User: A lysine stands out among the small and nonpolar residues of a helical patch on my target, the TIGR02444 family protein from Paraferrimonas haliotis. How does this nanobody meet it?

Target: MLPIDWRKVERNYAQVQCKQALLGLQDEHEVDVNLALLALYCDQQRLTINPNCWPKLLATSALWQQQLAPLRAIRRRAKSGNPGYYQRLLAIELMLERQLQQQLTPLLQLSKSAGDNLGCLGQHYGVTSLVPALHPFV

Starting nanobody: QVQLVESGGGLVQAGGSLRLSCVVSGSLLNVVVLGWYRQAPGKQRELVAAIRPGGATFYVDSVKGRFTISKDNAKKTVYLQMNSLKPEDTADYFCNLVRVLTTVEEVWGQGTQVTVSS

In silico complex, binder last:
Amino acid sequence: MLPIDWRKVERNYAQVQCKQALLGLQDEHEVDVNLALLALYCDQQRLTINPNCWPKLLATSALWQQQLAPLRAIRRRAKSGNPGYYQRLLAIELMLERQLQQQLTPLLQLSKSAGDNLGCLGQHYGVTSLVPALHPFV
Amino acid sequence: QVQLVESGGGLVQAGGSLRLSCVVSGSLLNVVVLGWYRQAPGKQRELVAAIRPGGATFYVDSVKGRFTISKDNAKKTVYLQMNSLKPEDTADYFCNLVRVLTTVEEVWGQGTQVTVSS
Repeated sequence: MLPIDWRKVERNYAQVQCKQALLGLQDEHEVDVNLALLALYCDQQRLTINPNCWPKLLATSALWQQQLAPLRAIRRRAKSGNPGYYQRLLAIELMLERQLQQQLTPLLQLSKSAGDNLGCLGQHYGVTSLVPALHPFV
Repeated sequence: QVQLVESGGGLVQAGGSLRLSCVVSGSLLNVVVLGWYRQAPGKQRELVAAIRPGGATFYVDSVKGRFTISKDNAKKTVYLQMNSLKPEDTADYFCNLVRVLTTVEEVWGQGTQVTVSS
């Protein structure tokens, strides 16, 4: 089993245009940014996520996003009125996203072969704009 | 308890069609991820198709355009329509359900054999 380093996976999120594309997919289509970052990273590294992994990856993601939704709502309301409170809520949210990454990690089966992980993710979500939005960053 | 019962397998000539059914008890279909997997002799089980609660479908490349996954929420049944069957489609076909409660739970059916003769 190939190990995954989530710090490397997250490097694309620091890129402004990639971050904007990811947040657009989240806001418009409820695409989990962690799964999108993972798929993008694997395409960049010529790794293939075994198709068998997708149902559990998606189900795990859905559980965590359901649990995170109330926190995000509170954080978004704090953005304009209380910058310190906003930053503390964001730090908690990021800590919880790290825990999701730890729950996704044991579900992964990766192989050293070029694949179309963004294509698989787009199909599973039913989002045709996912590949065009993220492929420029492969 | 969630139970999955497959039916519809059998022997068919290459180029033919079969429809597999999977009856689900103990869960609603609009809150789970449903899938069909297959396992040929000596091979590992592989995902064939999946359908999310909202209806989005996934197919592996080898069956895309030939197989269709669908569900009937009222009948608690998920289907796999298999057209233009090839000998390499010969396998045991398994219904799969993944649901999200406090944890992620996975349930398998017992399987139904599909044999495609040349």

Model: The structures and outcomes here are all computed predictions, and real binding may differ. Numbering runs sequentially along each chain, with no antibody scheme.

The binder's CDR3 forms a salt bridge from Glu106 to that lysine, Lys56, and covers the target's Ala59, Thr60 and Leu63. CDR2 meets a second target helix around His124, while the binder's framework residues Arg45 and Leu47 make backbone hydrogen bonds to target Asn52.

User: What does A56G do in the binder's CDR2?

Model: Binder Ala56 only grazes the target from Gln123 to Gly126. The mutant scores below the start, which remains the working design. Gly56 brushes just His124, and although some contacts form elsewhere, binder Val104 leaves Ala59 and Thr60. Glycine may loosen the loop.

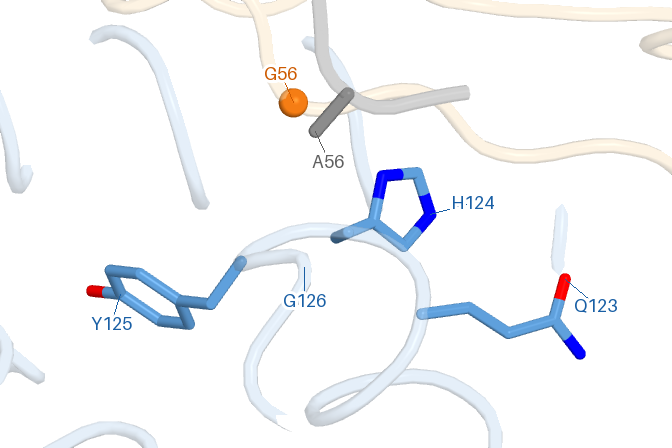
A56G beside target Gln123 to Gly126, with the old side chain gray, the new one orange and target residues blue. Each close-up shows one of several predicted models, with close polar atoms joined by dashes; the text counts only contacts that most of the models share.

User: And T57L+E106L?

Model: Thr57 in CDR2 skims target Gln123, and Glu106 pairs with Lys56. This mutant scores far below the working design and has no reliable placement on the target. Losing the salt bridge is a plausible cause, though either mutation could contribute.

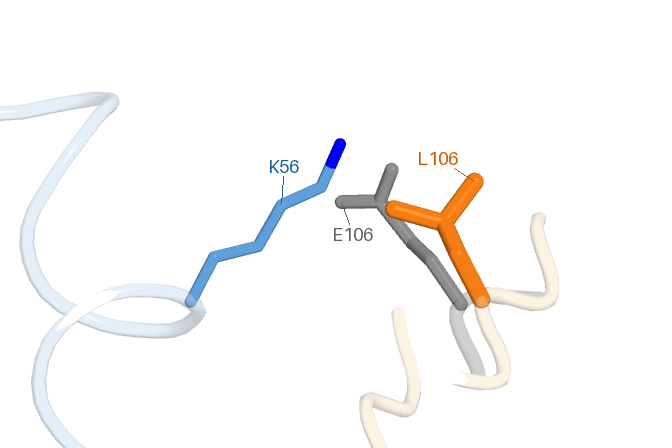
E106L near target Lys56, overlaid on the earlier pose.

User: What about F58I?

Model: Phe58 in CDR2 lies against target Cys120, Gln123 and His124. With isoleucine, the design scores far below the working one, and its docking becomes uncertain. A smaller, branched side chain probably cannot cover this helix as the flat ring does.

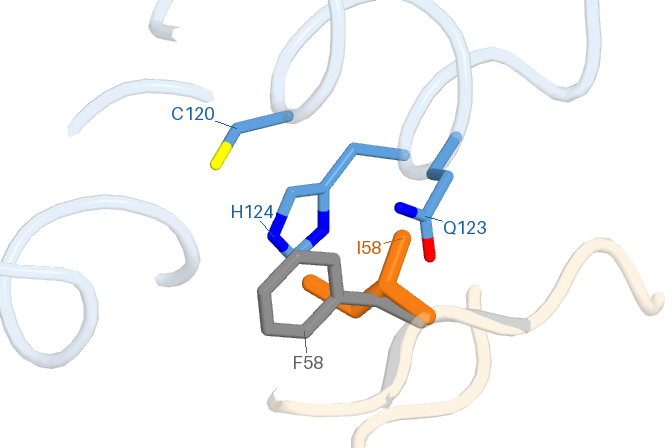
F58I overlaid on the earlier pose, with target Cys120, Gln123 and His124.

User: What happens with E106L alone?

Model: Glu106 both rests against target Lys56 and complements its charge. The mutant scores far below the working design, with no dependable pose. This mutation is therefore damaging even without T57L, probably because leucine leaves the lysine without a charged partner.

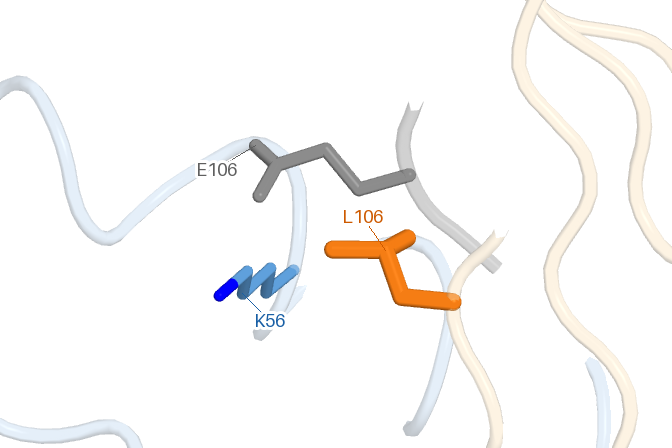
E106L beside target Lys56.

User: How does R52I+T103H fare?

Model: Arg52 in CDR2 leans on target His124 and hydrogen-bonds to its backbone, while Thr103 in CDR3 just reaches Leu63. The pair scores far below the working design and yields no trustworthy complex. Isoleucine's side chain cannot donate that hydrogen bond, which may matter, but the histidine could also be responsible.

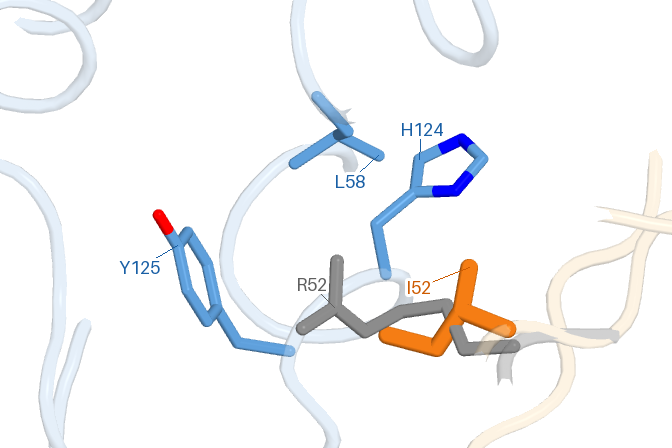
R52I overlaid on the earlier pose, near target Leu58, His124 and Tyr125.

User: And Y59F+V104I?

Model: Binder Tyr59 in CDR2 grazes Gln123, and Val104 in CDR3 sits on target Ala59 and Thr60. This mutant scores about level with the working design and is not kept. Phe59 still grazes Gln123, Ile104 additionally reaches Leu63, and binder Leu47 loses contact with Pro51. Both conservative changes seem tolerated together.

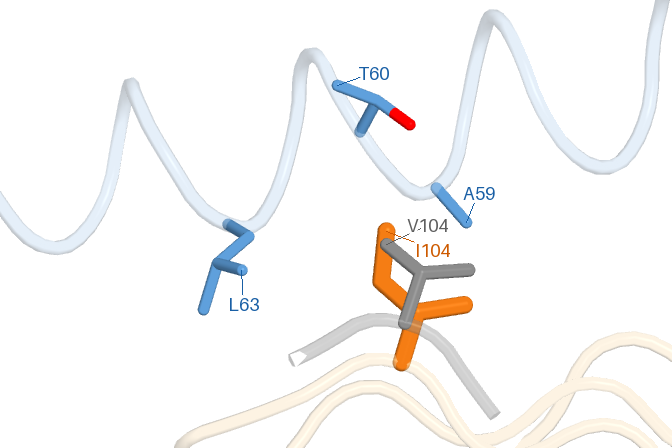
V104I with target Ala59, Thr60 and Leu63.

User: What does V100A+T103G do?

Model: In CDR3, Val100 rests on target Ala59 and Leu63, and Thr103 lightly touches Leu63. The mutant scores above the working design and replaces it. Ala100 keeps both contacts, while Gly103 has no lasting one. Binder Val98 now meets Pro55 and Lys56, though Leu47 loses its packing against Asn52. Smaller residues may let the loop settle against the helix, but neither mutation can be credited alone.

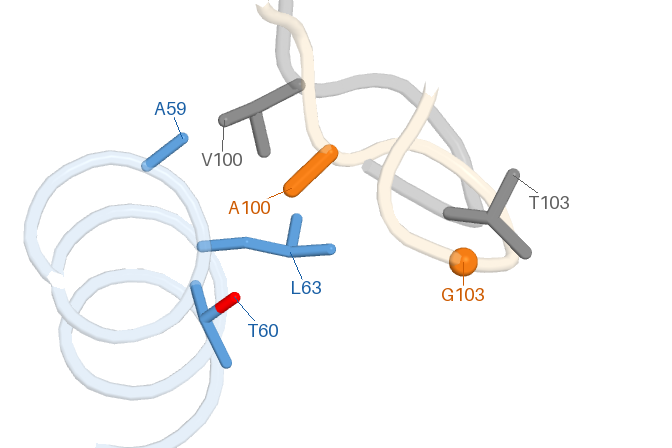
V100A+T103G with target Ala59, Thr60 and Leu63.

User: From there, what about R52E+V104I?

Model: In this working design, Arg52 lies against target Tyr125 and Val104 against Lys56. Changing both scores far below it, leaving the binder's position unresolved. Since V104I is tolerated alongside Y59F, the charge reversal at position 52 is the likelier cause.

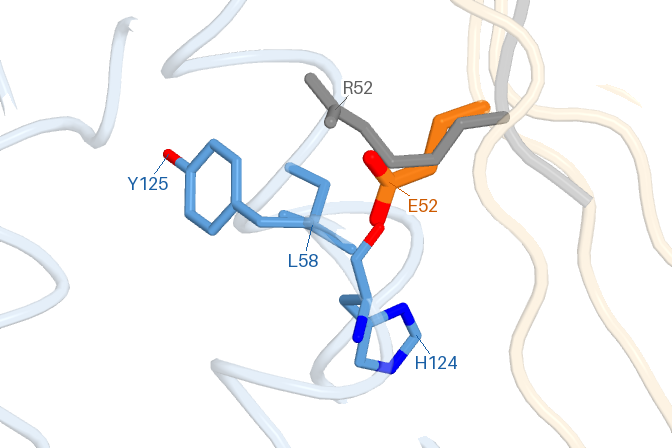
R52E near target Leu58, His124 and Tyr125.

User: And V98L?

Model: Val98 in CDR3 nestles against target Pro55 and Lys56. Leucine here scores far below the working design, and no reliable pose emerges. Both residues are hydrophobic, so the problem is probably leucine's extra length or different branching.

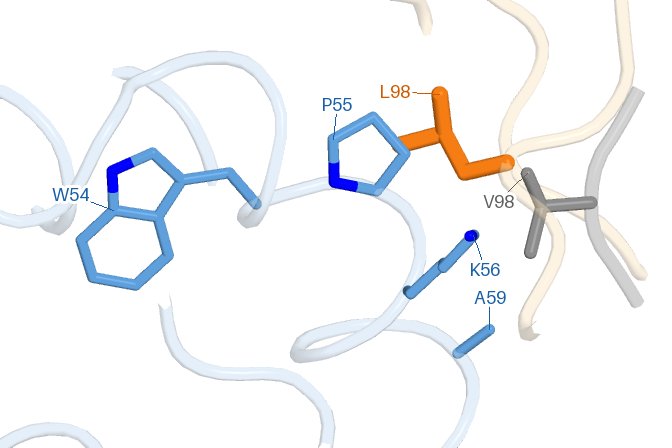
V98L overlaid on the earlier pose, with target Trp54, Pro55, Lys56 and Ala59.

User: What comes of A100I+V104P?

Model: Ala100 contacts target Ala59 and Leu63, and Val104 contacts Lys56. The result scores far below the working design. Ile100 touches Ala59 and Ala62 but no longer Leu63, and Pro104 sits on Thr60. Added bulk may displace the loop, or proline may constrain it unfavorably.

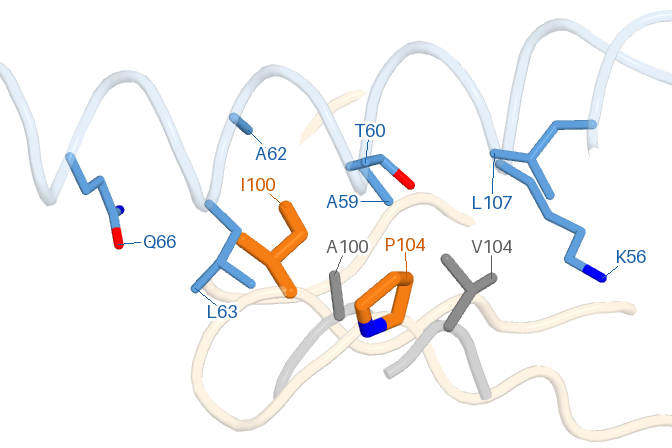
A100I+V104P amid target residues including Lys56, Ala59, Thr60, Ala62 and Leu63.

User: How about V33Y+R52W?

Model: Val33 in CDR1 rests on target Pro55, and Arg52 on Tyr125. This combination scores far below the working design and cannot be placed with confidence. Two large rings may crowd the interface, though their separate effects are unknown.

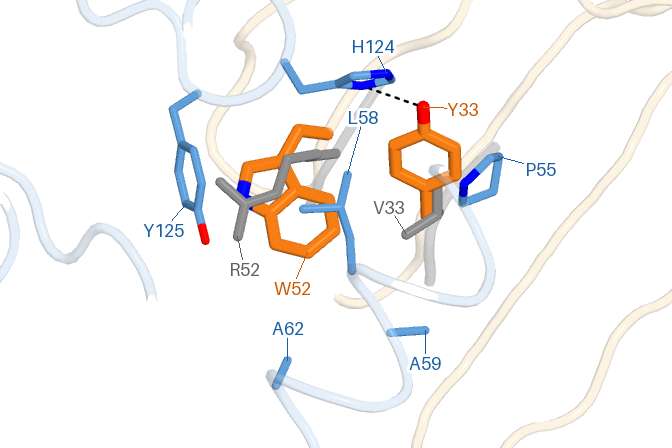
V33Y+R52W with target Pro55, Leu58, Ala59, Ala62, His124 and Tyr125.

User: What does L29P do?

Model: Leu29 in CDR1 has no consistent contact with the target. The mutant scores above the working design and is carried forward. Pro29 makes no steady contact either, but nearby Val32 now packs against target Leu58, Ala59 and Ala62. Binder Tyr37, Arg52 and Val98 lose their packing against Asn52, Tyr125 and Lys56, respectively. Proline probably acts indirectly, shaping CDR1 so that Val32 meets the nonpolar patch.

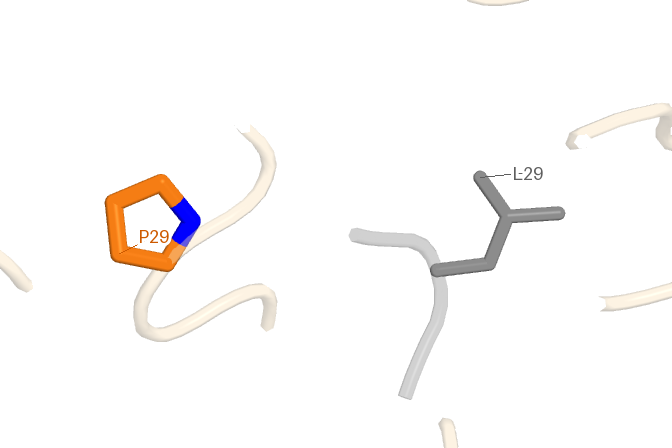
L29P with the old binder overlaid on the new pose and no target residue close enough to draw.

User: And G103E+E106K?

Model: Gly103 now brushes target Leu63, and Glu106 still pairs with Lys56. The mutant scores far below the working design, without a credible pose. Lysine facing lysine would turn attraction into repulsion, an explanation consistent with E106L, although Glu103 may contribute.

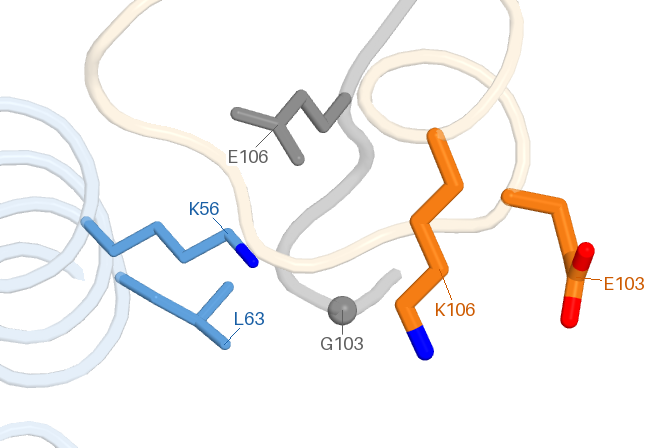
G103E+E106K overlaid on the earlier pose, near target Lys56 and Leu63.

User: What about R52G+A100L?

Model: Here Arg52 hydrogen-bonds to the backbone of target His124, and Ala100 sits against Ala62 and Leu63. Together the mutations score far below the working design, and the docking is uncertain. Glycine has no side chain to make that bond, and leucine may be too large for its spot. Either could explain the drop.

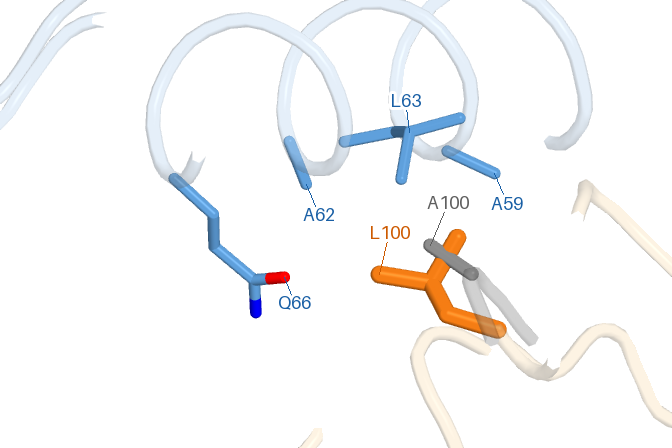
A100L with target Ala59, Ala62, Leu63 and Gln66.

User: How does R52T+Y59V fare?

Model: Arg52 bonds to the target's His124 backbone, while Tyr59 skims Gln123. This mutant scores below the working design. Thr52 keeps the hydrogen bond and packs against His124, and Val59 still skims Gln123. Binder Val31, Val33 and Ala56 gain contacts with Ala62, Ala59 and Tyr125, respectively, but Val32 leaves its nonpolar patch, a loss that may outweigh those gains.

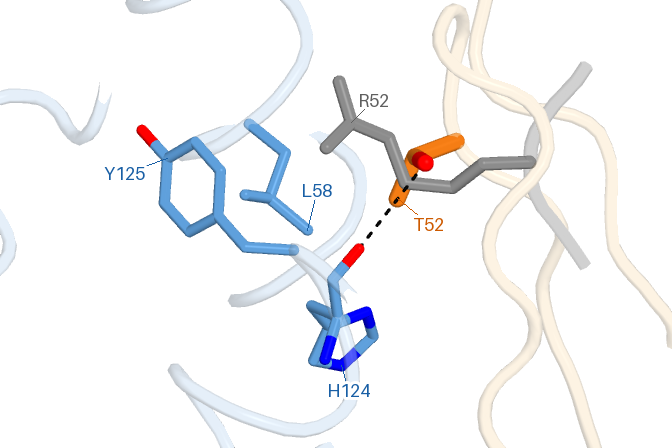
R52T near target Leu58, His124 and Tyr125.

User: Which design comes out best overall?

Model: The one carrying L29P+V100A+T103G, which scores far above the start and has a confidently predicted interface: QVQLVESGGGLVQAGGSLRLSCVVSGSLPNVVVLGWYRQAPGKQRELVAAIRPGGATFYVDSVKGRFTISKDNAKKTVYLQMNSLKPEDTADYFCNLVRALTGVEEVWGQGTQVTVSS

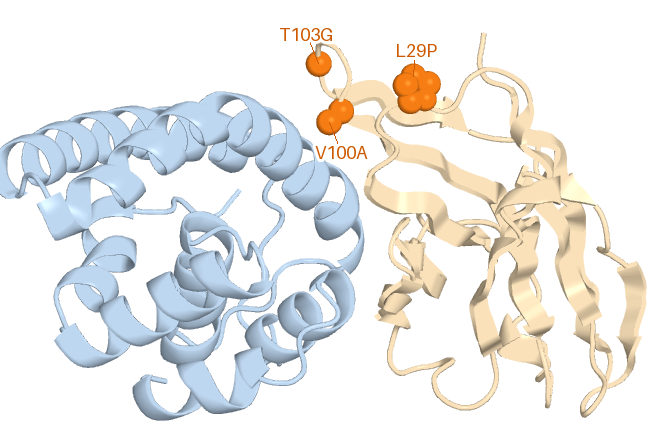
The final complex, with the target pale blue, the binder pale orange and the side chains changed by L29P+V100A+T103G as orange spheres.

User: So what does this target want from a binder?

Model: The predictions favor an acidic Glu106 opposite target Lys56, an aromatic Phe58 against Pro51, Cys120, Gln123 and His124, and a compact Val98 on Pro55. Single mutations support each of these.

They also favor small nonpolar side chains along the target helix from Pro55 to Leu63, supplied by binder Val32, Val33, Ala100 and Val104, with Pro29 and Gly103 probably shaping the loops. The framework's backbone hydrogen bonds to target Asn52 persist, and binder position 52 appears to suit a donor to the His124 backbone, preferably arginine, though it is never changed alone.

The predictions argue against removing or reversing the charge at binder position 106, trading the ring at 58 for isoleucine, lengthening Val98 or putting glycine at 56. Less certainly, since those mutations come in pairs, they also disfavor bulky side chains at 33 and 100.